Biochemist: The target is pimeloyl-ACP methyl ester carboxylesterase from Lachnospiraceae: MRYECEQVELKRKDDGTDLYLTKFWCPASWQDKNILMVHGLTYTQHVFDIKYKDYSVCEYFAKNGYTVWRLDLSGYGKSGKYEDGWKVTTQHAAEDEIYALEKICELQGVEKLDLLGWSWGTMTTSKVASQRPDLLKKVVWLGPCFGGAFEATPVTEPFSYLNYGYVIRVWQHVPGTNDLVTDFDTVEPELHGMWVDHTYAQDGGHGRPNGGAKEIMEIGDGWLIDTKAVKVPVLIITGDNDFYVNIDRCYQAEKELPEGSKLLHLHGAGHAMYLEKDYYQTTREAILKFISE

The starting binder is: MSLEEDIKRIEELYEKIKEQLRKGKPDLAVFFLILVMAIAHKYGYSPELVEYLKNVFDKLDEGKPPEEVIEAVRKFVEQLKKELLS

Predicted starting complex, target first:
């Protein structure tokens, strides 16, 4: 199976900040279908294309006829950086996505495409789904950040810098433990190692801007996503071993989201279910079914 | 894999970790360390073994010189092998 990969020139229209947008497809199976995938805090587009066995989400959708678009949000990865880490709010990142969606529509000659967000990317894509439903077919949320999942620690610095102890365990965090070790019953070691290595390779030493993290940590009892403002169907995929997700709020969100929205509750899954041994195939198959209907 | 095969693999991975640390490639060294950690997971972590592993990550996160990190990794690997052979 041969894949094509291109970088697409894109800048924010308001300030000229470079946005690193990747176009990925399989010419042999290509159809006129498009999906934009958006990462969470700490990470970059690399999470969707970890080339170990058949785990790459990007390759899976390309084989199924999609052009897969992957974006580094501004302040992350290879996109433009800011001296002020507070600048990169959820709304700022949502604007990056809108600029990307407009560019994709222009390049592909389409009016709408599918949008996927993981973790903090569920907050950013929710704002797009409220503000620019004209650009969207369907939305997928992996590990959605509705708030109310954990006791917050204040964020007082504009940047957080990666360290190995944090990166190794971040999606495997188990409340009430001080365990630095990864649960290799849930994730293949080589996949996990590649994920860690790729995370550091993409960071470039700039650290994570904390605008989005501050919003998450300061929300209190509120909701981080305004489910009633979302105007397109959403598939929610979540696990109940996910420290960052309030499962009760996922069930409530399903009732409040537009007609056609669905919840897939993966019993036992963690925060990065699309990379977990027992859940990654079910996750991608559910996404494909939803966006193909 | 047998215990003997696991011990042999741990030793091979330890040499790779040292090589990458000396080359100034701590990210790739951590990749190989994760493979050692996966072997350790098969047999379980003692509190002592976890403490040695914490020390490795502390030194990595503090940006300690390669030889200081290598010494921490050596201690972790030696403790792991000791527990596997007992």
């Amino acid at each position: 199976m041969r894949y094509e990969c291109e970088q697409v020139e894109l800048k924010r229209k308001d300030d000229g900040t470079d946005l690193y947008l990747t176009k990925f497809w399989c010419p042999a199976s290509w159809q006129d279908k498009n999906i934009l995938m958006v990462h969470g805090l700490t990470y970059t587009q690399h999470v969707f294309d970890i080339k170990y066995k058949d785990y790459s989400v990007c390759e899976y959708f390309a084989k199924n006829g999609y052009t897969v678009w992957r974006l580094d949000l501004s302040g992350y990865g290879k996109s433009g950086k800011y001296e002020d880490g507070w600048k990169v709010t959820t709304q700022h990142a949502a604007e990056d996505e809108i600029y990307a969606l407009e560019k994709i529509c222009e390049l592909q000659g389409v009016e709408k495409l599918d949008l996927l967000g993981w973790s903090w990317g569920t907050m950013t894509t929710s704002k797009v789904a409220s503000q620019r439903p004209d650009l969207l077919k369907k939305v997928v949320w992996l590990g959605p950040c509705f708030g109310g999942a954990f006791e917050a620690t204040p964020v007082t610095e504009p940047f957080s810098y990666l360290n190995y102890g944090y990166v190794i365990r971040v999606w495997q965090h188990v409340p009430g433990t001080n365990d630095l070790v990864t649960d290799f019953d849930t994730v293949e070691p080589e996949l996990h190692g590649m994920w860690v290595d790729h995370t550091y390779a993409q960071d470039g030493g700039h650290g994570r801007p904390n605008g989005g993290a501050k919003e998450i940590m300061e929300i209190g009892d509120g909701w981080l996503i305004d489910t009633k403002a979302v105007k397109v169907p959403v598939l929610i995929i979540t696990g109940d071993n996910d420290f960052y997700v309030n499962i009760d709020r996922c069930y409530q969100a399903e009732k409040e989201l537009p007609e056609g929205s669905k919840l897939l509750h993966l019993h036992g899954a963690g925060h990065a279910m699309y990379l977990e041994k027992d859940y990654y195939q079910t996750t991608r198959e559910a996404i494909l079914k939803f966006i193909s209907e | 894999m047998s215990l003997e095969e696991d011990i042999k693999r741990i030793e091979e991975l330890y040499e790779k970790i040292k090589e990458q640390l000396r080359k100034g490639k701590p990210d790739l060294a951590v990749f190989f360390l994760i493979l050692v950690m996966a072997i350790a997971h098969k047999y379980g972590y003692s509190p002592e073994l976890v403490e040695y592993l914490k020390n490795v990550f502390d030194k990595l996160d503090e940006g300690k010189p390669p030889e200081e990190v290598i010494e921490a990794v050596r201690k972790f690997v030696e403790q792991l092998k000791k527990e596997l052979l007992s």

Structural biologist: All structures and binding outcomes here are computed, not measured.

Biochemist: Is the mutant with Lys54→Arg and Leu60→Gln favourable for binding?

Structural biologist: No, it is predicted to be very unfavourable. In the binder's third helix, Lys54 rests against target Leu180, whereas Arg54 loses that contact and nears target Arg169, probably inviting repulsion. Gln60 still meets target Tyr164, though with a more polar side chain. Either substitution could be responsible.

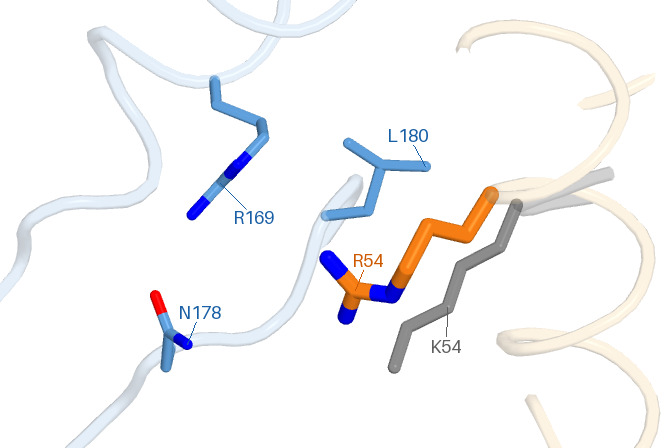
Lys54→Arg near target Arg169 and Leu180, with the old side chain gray, the new one orange and target residues blue. In every panel, a dashed line is a polar contact in that particular model; only those that persist from model to model count as bonds in the text.

Biochemist: Would dropping the mutant with Asp27→Pro and Phe31→Tyr mean missing a better binder?

Structural biologist: Yes, it is predicted to bind better and becomes the running best. Both substitutions sit in the second helix. Pro27 gives up aspartate's hydrogen bond to target Tyr164 but lies against that ring and Tyr200, and removes a negative charge beside Asp197, which may help. Tyr31 keeps phenylalanine's contacts with target Glu190, Gly193 and Met194. Their contributions can't be separated.

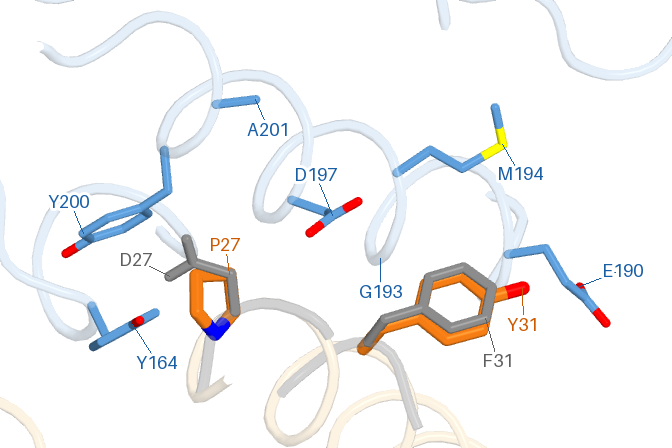
Asp27→Pro and Phe31→Tyr with target Tyr164, Glu190, Met194, Asp197 and Tyr200.

Biochemist: With Ile34→Gln and Phe57→Tyr, is binding tighter or looser than for the running best?

Structural biologist: Far looser in the prediction, with no reliable bound arrangement. Binder Ile34 nestles among target Phe184, Pro189, His192, Gly193 and Val196, while binder Phe57 covers target Tyr164, Ile168 and Leu180. Both substitutions bring polar groups to largely nonpolar surfaces, a plausible cost.

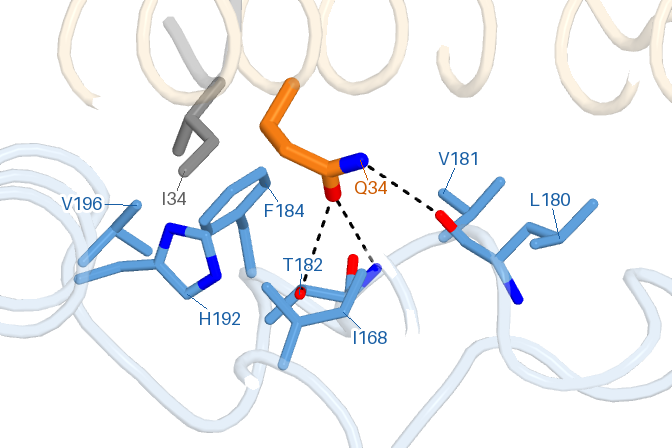
Ile34→Gln with target Phe184, His192 and Val196.

Biochemist: Would Tyr31→Phe, Leu35→Arg and Ala38→Val improve the binder?

Structural biologist: Probably not; it looks much worse, and no convincing complex emerges. Phe31 restores the starting residue. Further along that helix, Leu35 touches target Pro189 and Glu190, and Ala38 touches target Phe184 and Pro189. Larger side chains may not fit there.

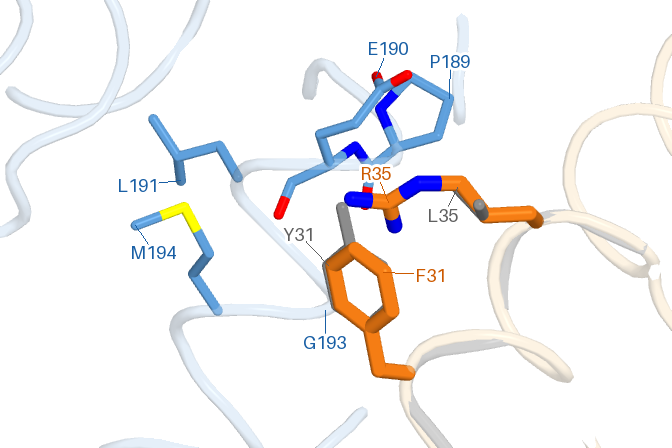
Tyr31→Phe and Leu35→Arg laid onto the earlier design's pose, near target Pro189, Glu190 and Met194.

Biochemist: Do Tyr31→Phe, Ala38→Arg and Tyr45→Glu together gain or lose affinity?

Structural biologist: They lose much predicted affinity, leaving the placement uncertain. Arginine puts bulk and charge where alanine meets target Phe184 and Pro189. In the binder's loop, glutamate replaces a ring resting on target Val181. Neither seems suited to such greasy partners.

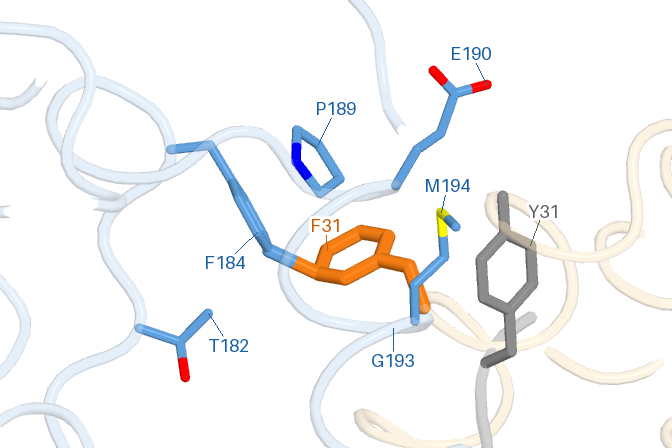
Tyr31→Phe with target Glu190, Gly193 and Met194.

Biochemist: Categorise Leu28→Asn with Tyr31→Leu and Ile34→Asn: enhancing, reducing or neutral for affinity?

Structural biologist: Strongly reducing, as modelled. Leu28 only grazes target Asp197, and Asn28 has no lasting contact. Leu31 keeps target Glu190 but loses Gly193 and Met194. Asn34 hydrogen-bonds to target His192 and still touches Phe184, yet abandons Pro189, Gly193 and Val196. The new bond apparently can't repay the lost packing.

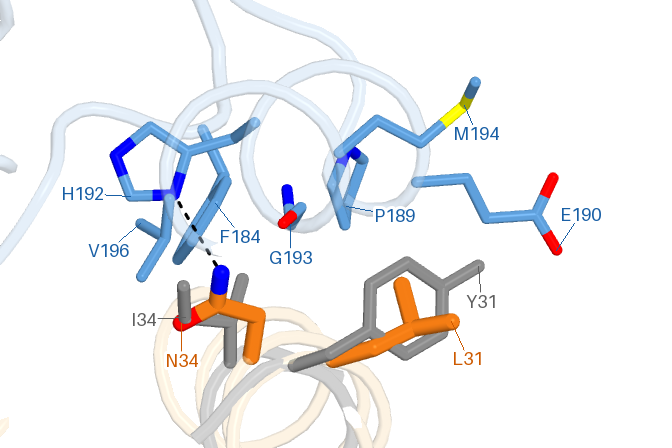
Ile34→Asn and Tyr31→Leu with target Phe184, Glu190, His192 and Val196.

Biochemist: Are Pro27→Gly, Tyr31→Phe and Val50→Ile a favourable combination?

Structural biologist: No, the prediction is unfavourable. Gly27 makes a backbone hydrogen bond to target Tyr164 but lacks proline's ring to press against it and Tyr200. Phe31 loses target Met194, and in the third helix Ile50 trades target Asn178 for Val181. Reduced packing may explain the decline.

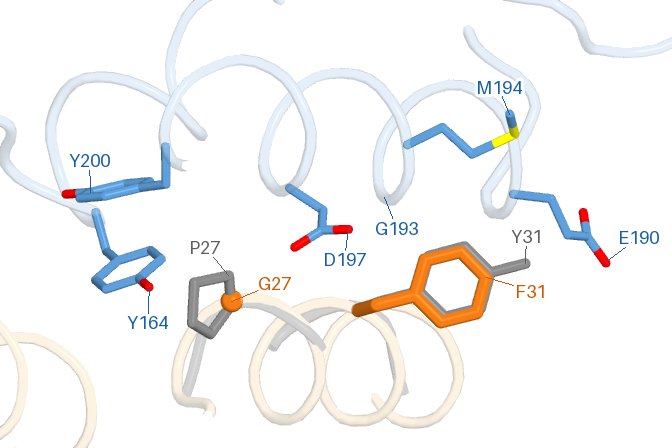
Tyr31→Phe and Pro27→Gly with target Tyr164, Met194 and Tyr200.

Biochemist: Would I miss a better binder by skipping Pro27→Trp with Ala38→His and Leu60→Tyr?

Structural biologist: No, predicted binding falls sharply, with no dependable docking. All three substitutions add bulk: positions 27 and 60 beside target Tyr164, and 38 against target Phe184 and Pro189. Crowding is plausible, though its source is unclear.

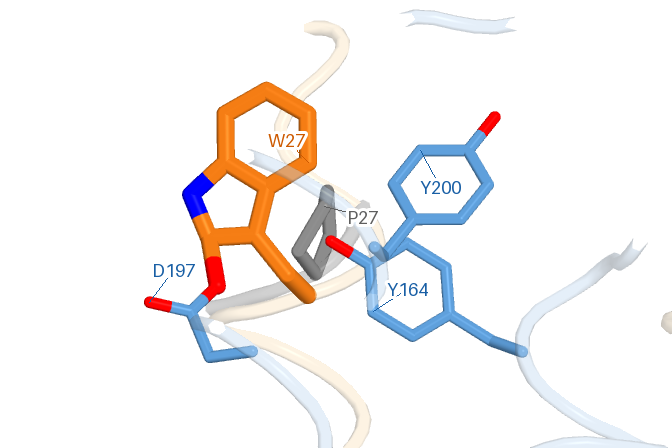
Pro27→Trp with target Tyr164, Asp197 and Tyr200.

Biochemist: Does the mutant with Pro27→Asp and Ile34→Thr bind more tightly or more loosely?

Structural biologist: Much more loosely, by prediction. Asp27 regains its hydrogen bond to target Tyr164, while Thr34 keeps only target Gly193 from isoleucine's pocket. The starting design also has Asp27, so the smaller, more polar threonine is a natural suspect.

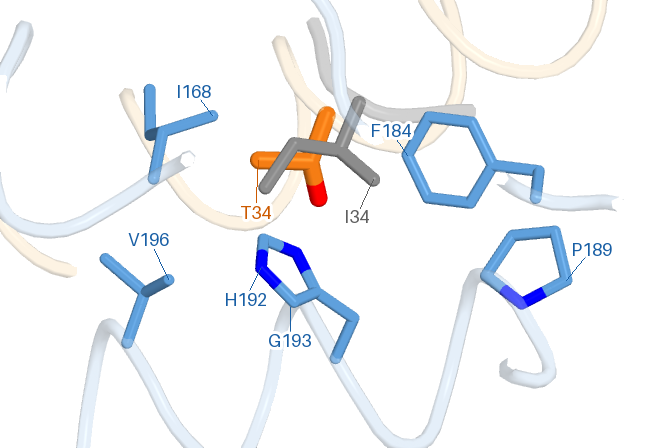
Ile34→Thr with target Phe184, Pro189, Gly193 and Val196.

Biochemist: Would Pro26→Val, His41→Ile and Phe57→Val make it better?

Structural biologist: Probably not; the model looks worse. Val26 touches target Tyr164 as proline does. Ile41, late in the second helix, exchanges histidine's contacts with target Asp183 and Phe184 for Val181. Val57 keeps target Tyr164 and Leu180 but no longer reaches Ile168. Either loss could matter.

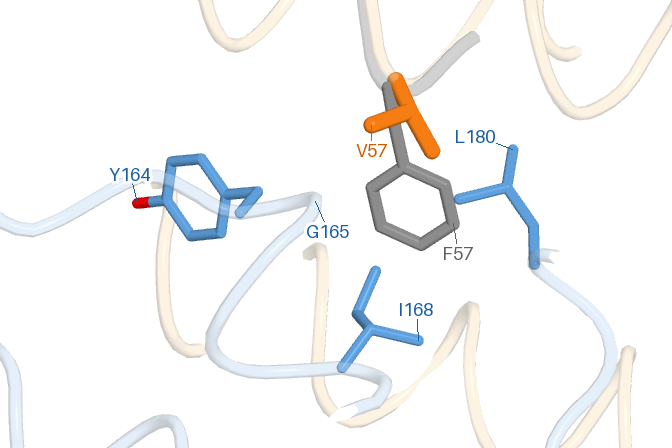
Phe57→Val with target Tyr164, Ile168 and Leu180.

Biochemist: Is affinity gained or lost with Leu28→Lys, Tyr31→Phe and Ile34→Val?

Structural biologist: A large loss is predicted. Lys28 forms a salt bridge with target Asp197, and Phe31 retains tyrosine's partners. But Val34, one carbon smaller than isoleucine, loses target Pro189 and Val196. This suggests that the pocket needs filling, and that being nonpolar isn't enough.

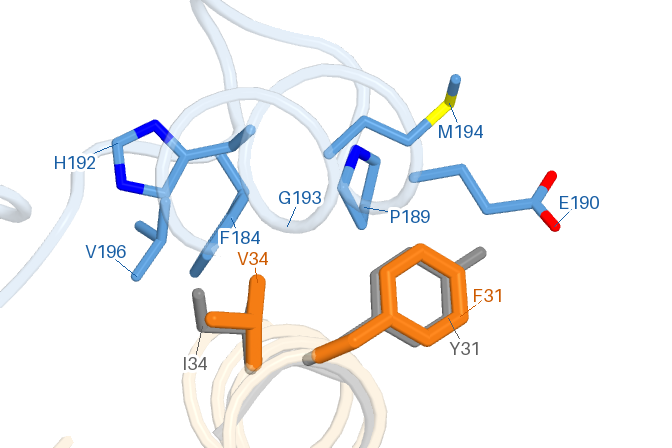
Ile34→Val and Tyr31→Phe with target Phe184, Pro189, Met194 and Val196.

Biochemist: How would you categorise Pro27→Lys with Ala38→Ile?

Structural biologist: As strongly affinity-reducing in the calculation, which finds no trustworthy complex. Lysine might complement target Asp197, but it removes proline's ring from beside Tyr164 and Tyr200. Isoleucine may be too bulky against target Phe184 and Pro189.

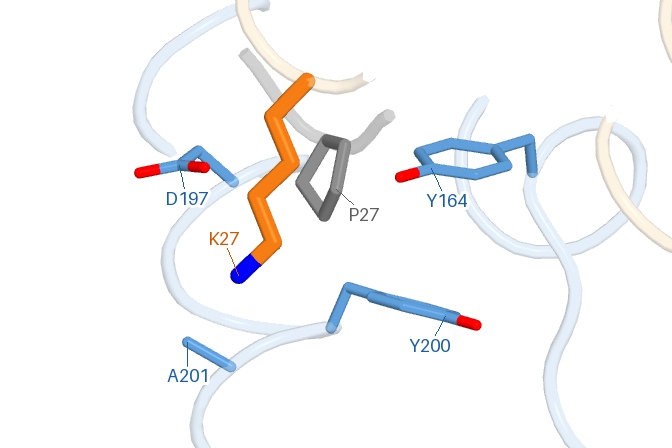
Pro27→Lys with target Tyr164, Asp197 and Tyr200.

Biochemist: Is Ala38→Val with Leu53→Thr favourable?

Structural biologist: No, it is predicted to be very unfavourable, with no settled binding position. Binder Leu53 only brushes target Leu180, so suspicion falls on valine's branches crowding target Phe184 and Pro189. Threonine could also weaken the binder's third helix.

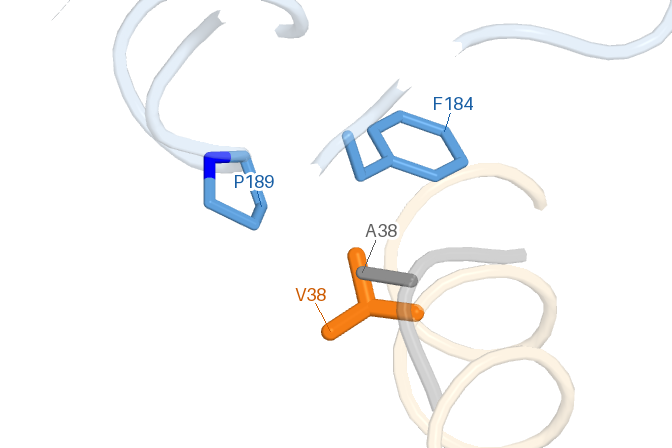
Ala38→Val with target Phe184 and Pro189.

Biochemist: I'm tempted to drop the mutant with Ala38→Val, Leu60→Arg and Asp61→Trp. Would I miss an improvement?

Structural biologist: No, expected binding declines steeply, and the model can't place the binder reliably. Besides enlarging position 38, this replaces Leu60, which leans on target Tyr164, and Asp61, which hydrogen-bonds to the backbone of target Tyr164 and Gly165. Tryptophan can't accept those bonds as a carboxylate does.

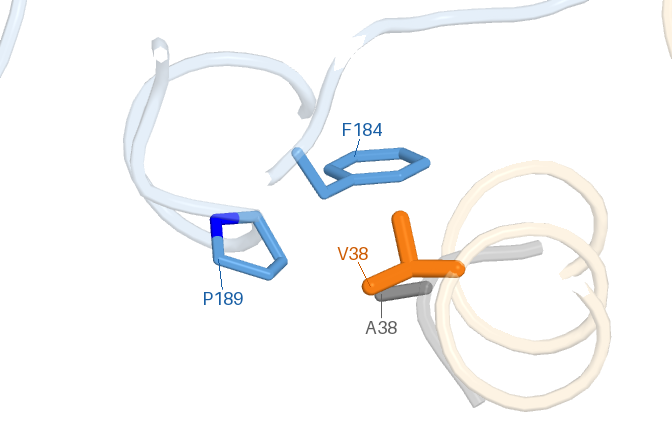
Ala38→Val laid onto the earlier design's pose, beside target Phe184 and Pro189.

Biochemist: Do Tyr14→Phe, Gln20→Asn and Ala38→Gly tighten or loosen binding?

Structural biologist: They are predicted to tighten it, giving a new running best. Positions 14 and 20, in the first helix, have no persistent target contact before or after. Gly38 only skims target Phe184 and Pro189, while binder His41 gains packing on target Asp185 and binder Val50 meets target Thr177. Removing the methyl may let the helix settle better, although the other substitutions could act indirectly.

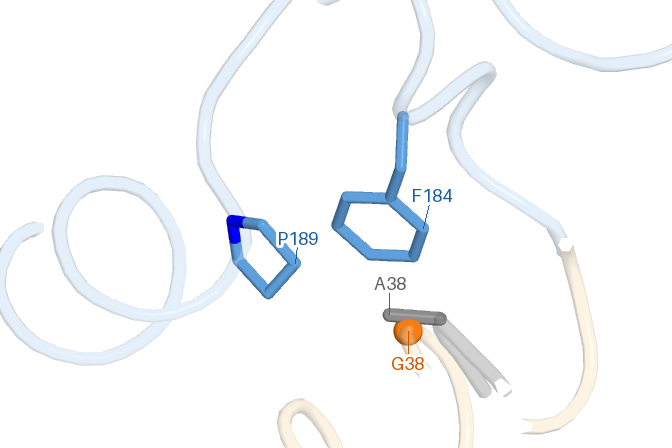
Ala38→Gly with target Phe184 and Pro189.

Biochemist: Would His41→Asp with Leu53→Arg improve on that?

Structural biologist: Probably not; it looks far worse, with no credible bound model. Binder His41 lies along target Asp183, Phe184 and Asp185, hydrogen-bonding to the last, so an aspartate there would probably be repelled. Arg53 adds charge near target Leu180 and Val181.

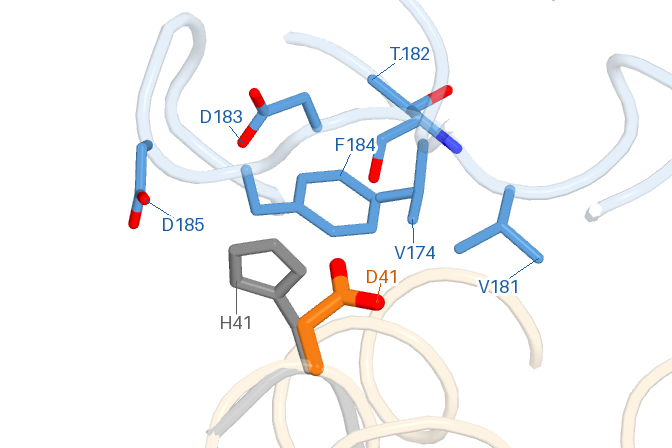
His41→Asp laid onto the earlier design's pose, near target Asp183, Phe184 and Asp185.

Biochemist: Does the mutant with Ile34→Tyr, Val50→Ser and Asp61→Arg gain or lose affinity?

Structural biologist: It loses heavily in the prediction, and its placement is unresolved. Tyrosine may overfill isoleucine's pocket. Serine replaces the valine touching target Thr177, and arginine reverses the charge of a residue hydrogen-bonded to target Asn163 and the Tyr164 backbone.

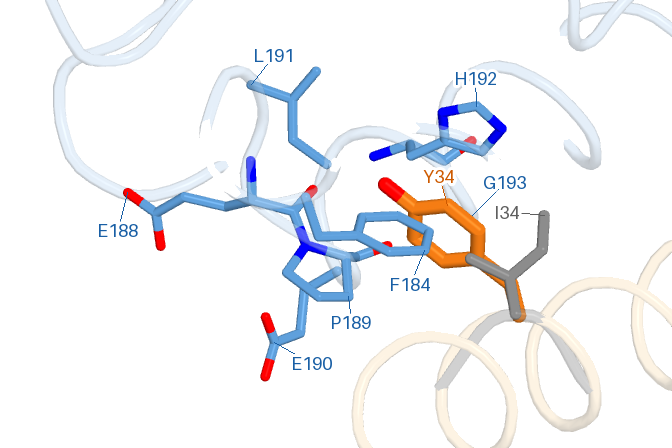
Ile34→Tyr laid onto the earlier design's pose, among target Phe184, Pro189, His192 and Gly193.

Biochemist: Which design is best overall?

Structural biologist: The one carrying Tyr14→Phe, Gln20→Asn, Asp27→Pro, Phe31→Tyr and Ala38→Gly. It is predicted to bind far better than the start, with a confidently modelled interface: MSLEEDIKRIEELFEKIKENLRKGKPPLAVYFLILVMGIAHKYGYSPELVEYLKNVFDKLDEGKPPEEVIEAVRKFVEQLKKELLS

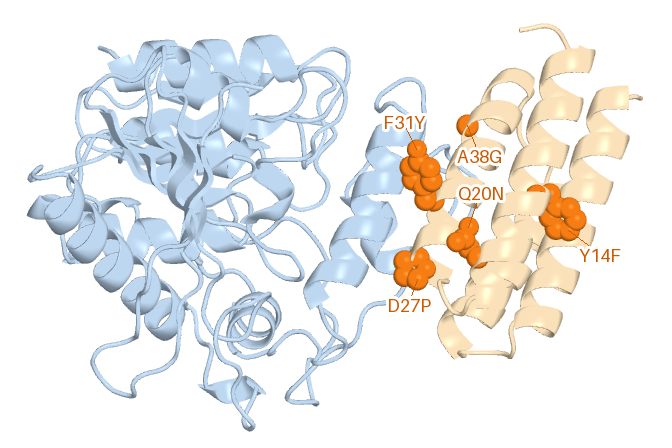
The final complex, with the target pale blue, the binder pale orange and side chains that differ from the start as orange spheres.

Biochemist: What does this target want from a binder?

Structural biologist: The substitutions come in groups, so each preference is an inference. On the binder's second helix, the predictions favor Ile34 filling the pocket between target Phe184 and Val196, and very little bulk at 38, with glycine in the best design. They favor compact, uncharged Pro27 near target Asp197 and Tyr200, aromatic Tyr31 over target Gly193 and Met194, and His41 bonding to target Asp185.

On the third helix, they favor Phe57 and Leu60 against target Tyr164, Lys54 along target Leu180, and Asp61 accepting hydrogen bonds around target Asn163 and Tyr164.

They argue against anything larger than alanine at 38, smaller, polar or oversized replacements at 34, like charges facing each other, and giving up close packing for an extra hydrogen bond or salt bridge.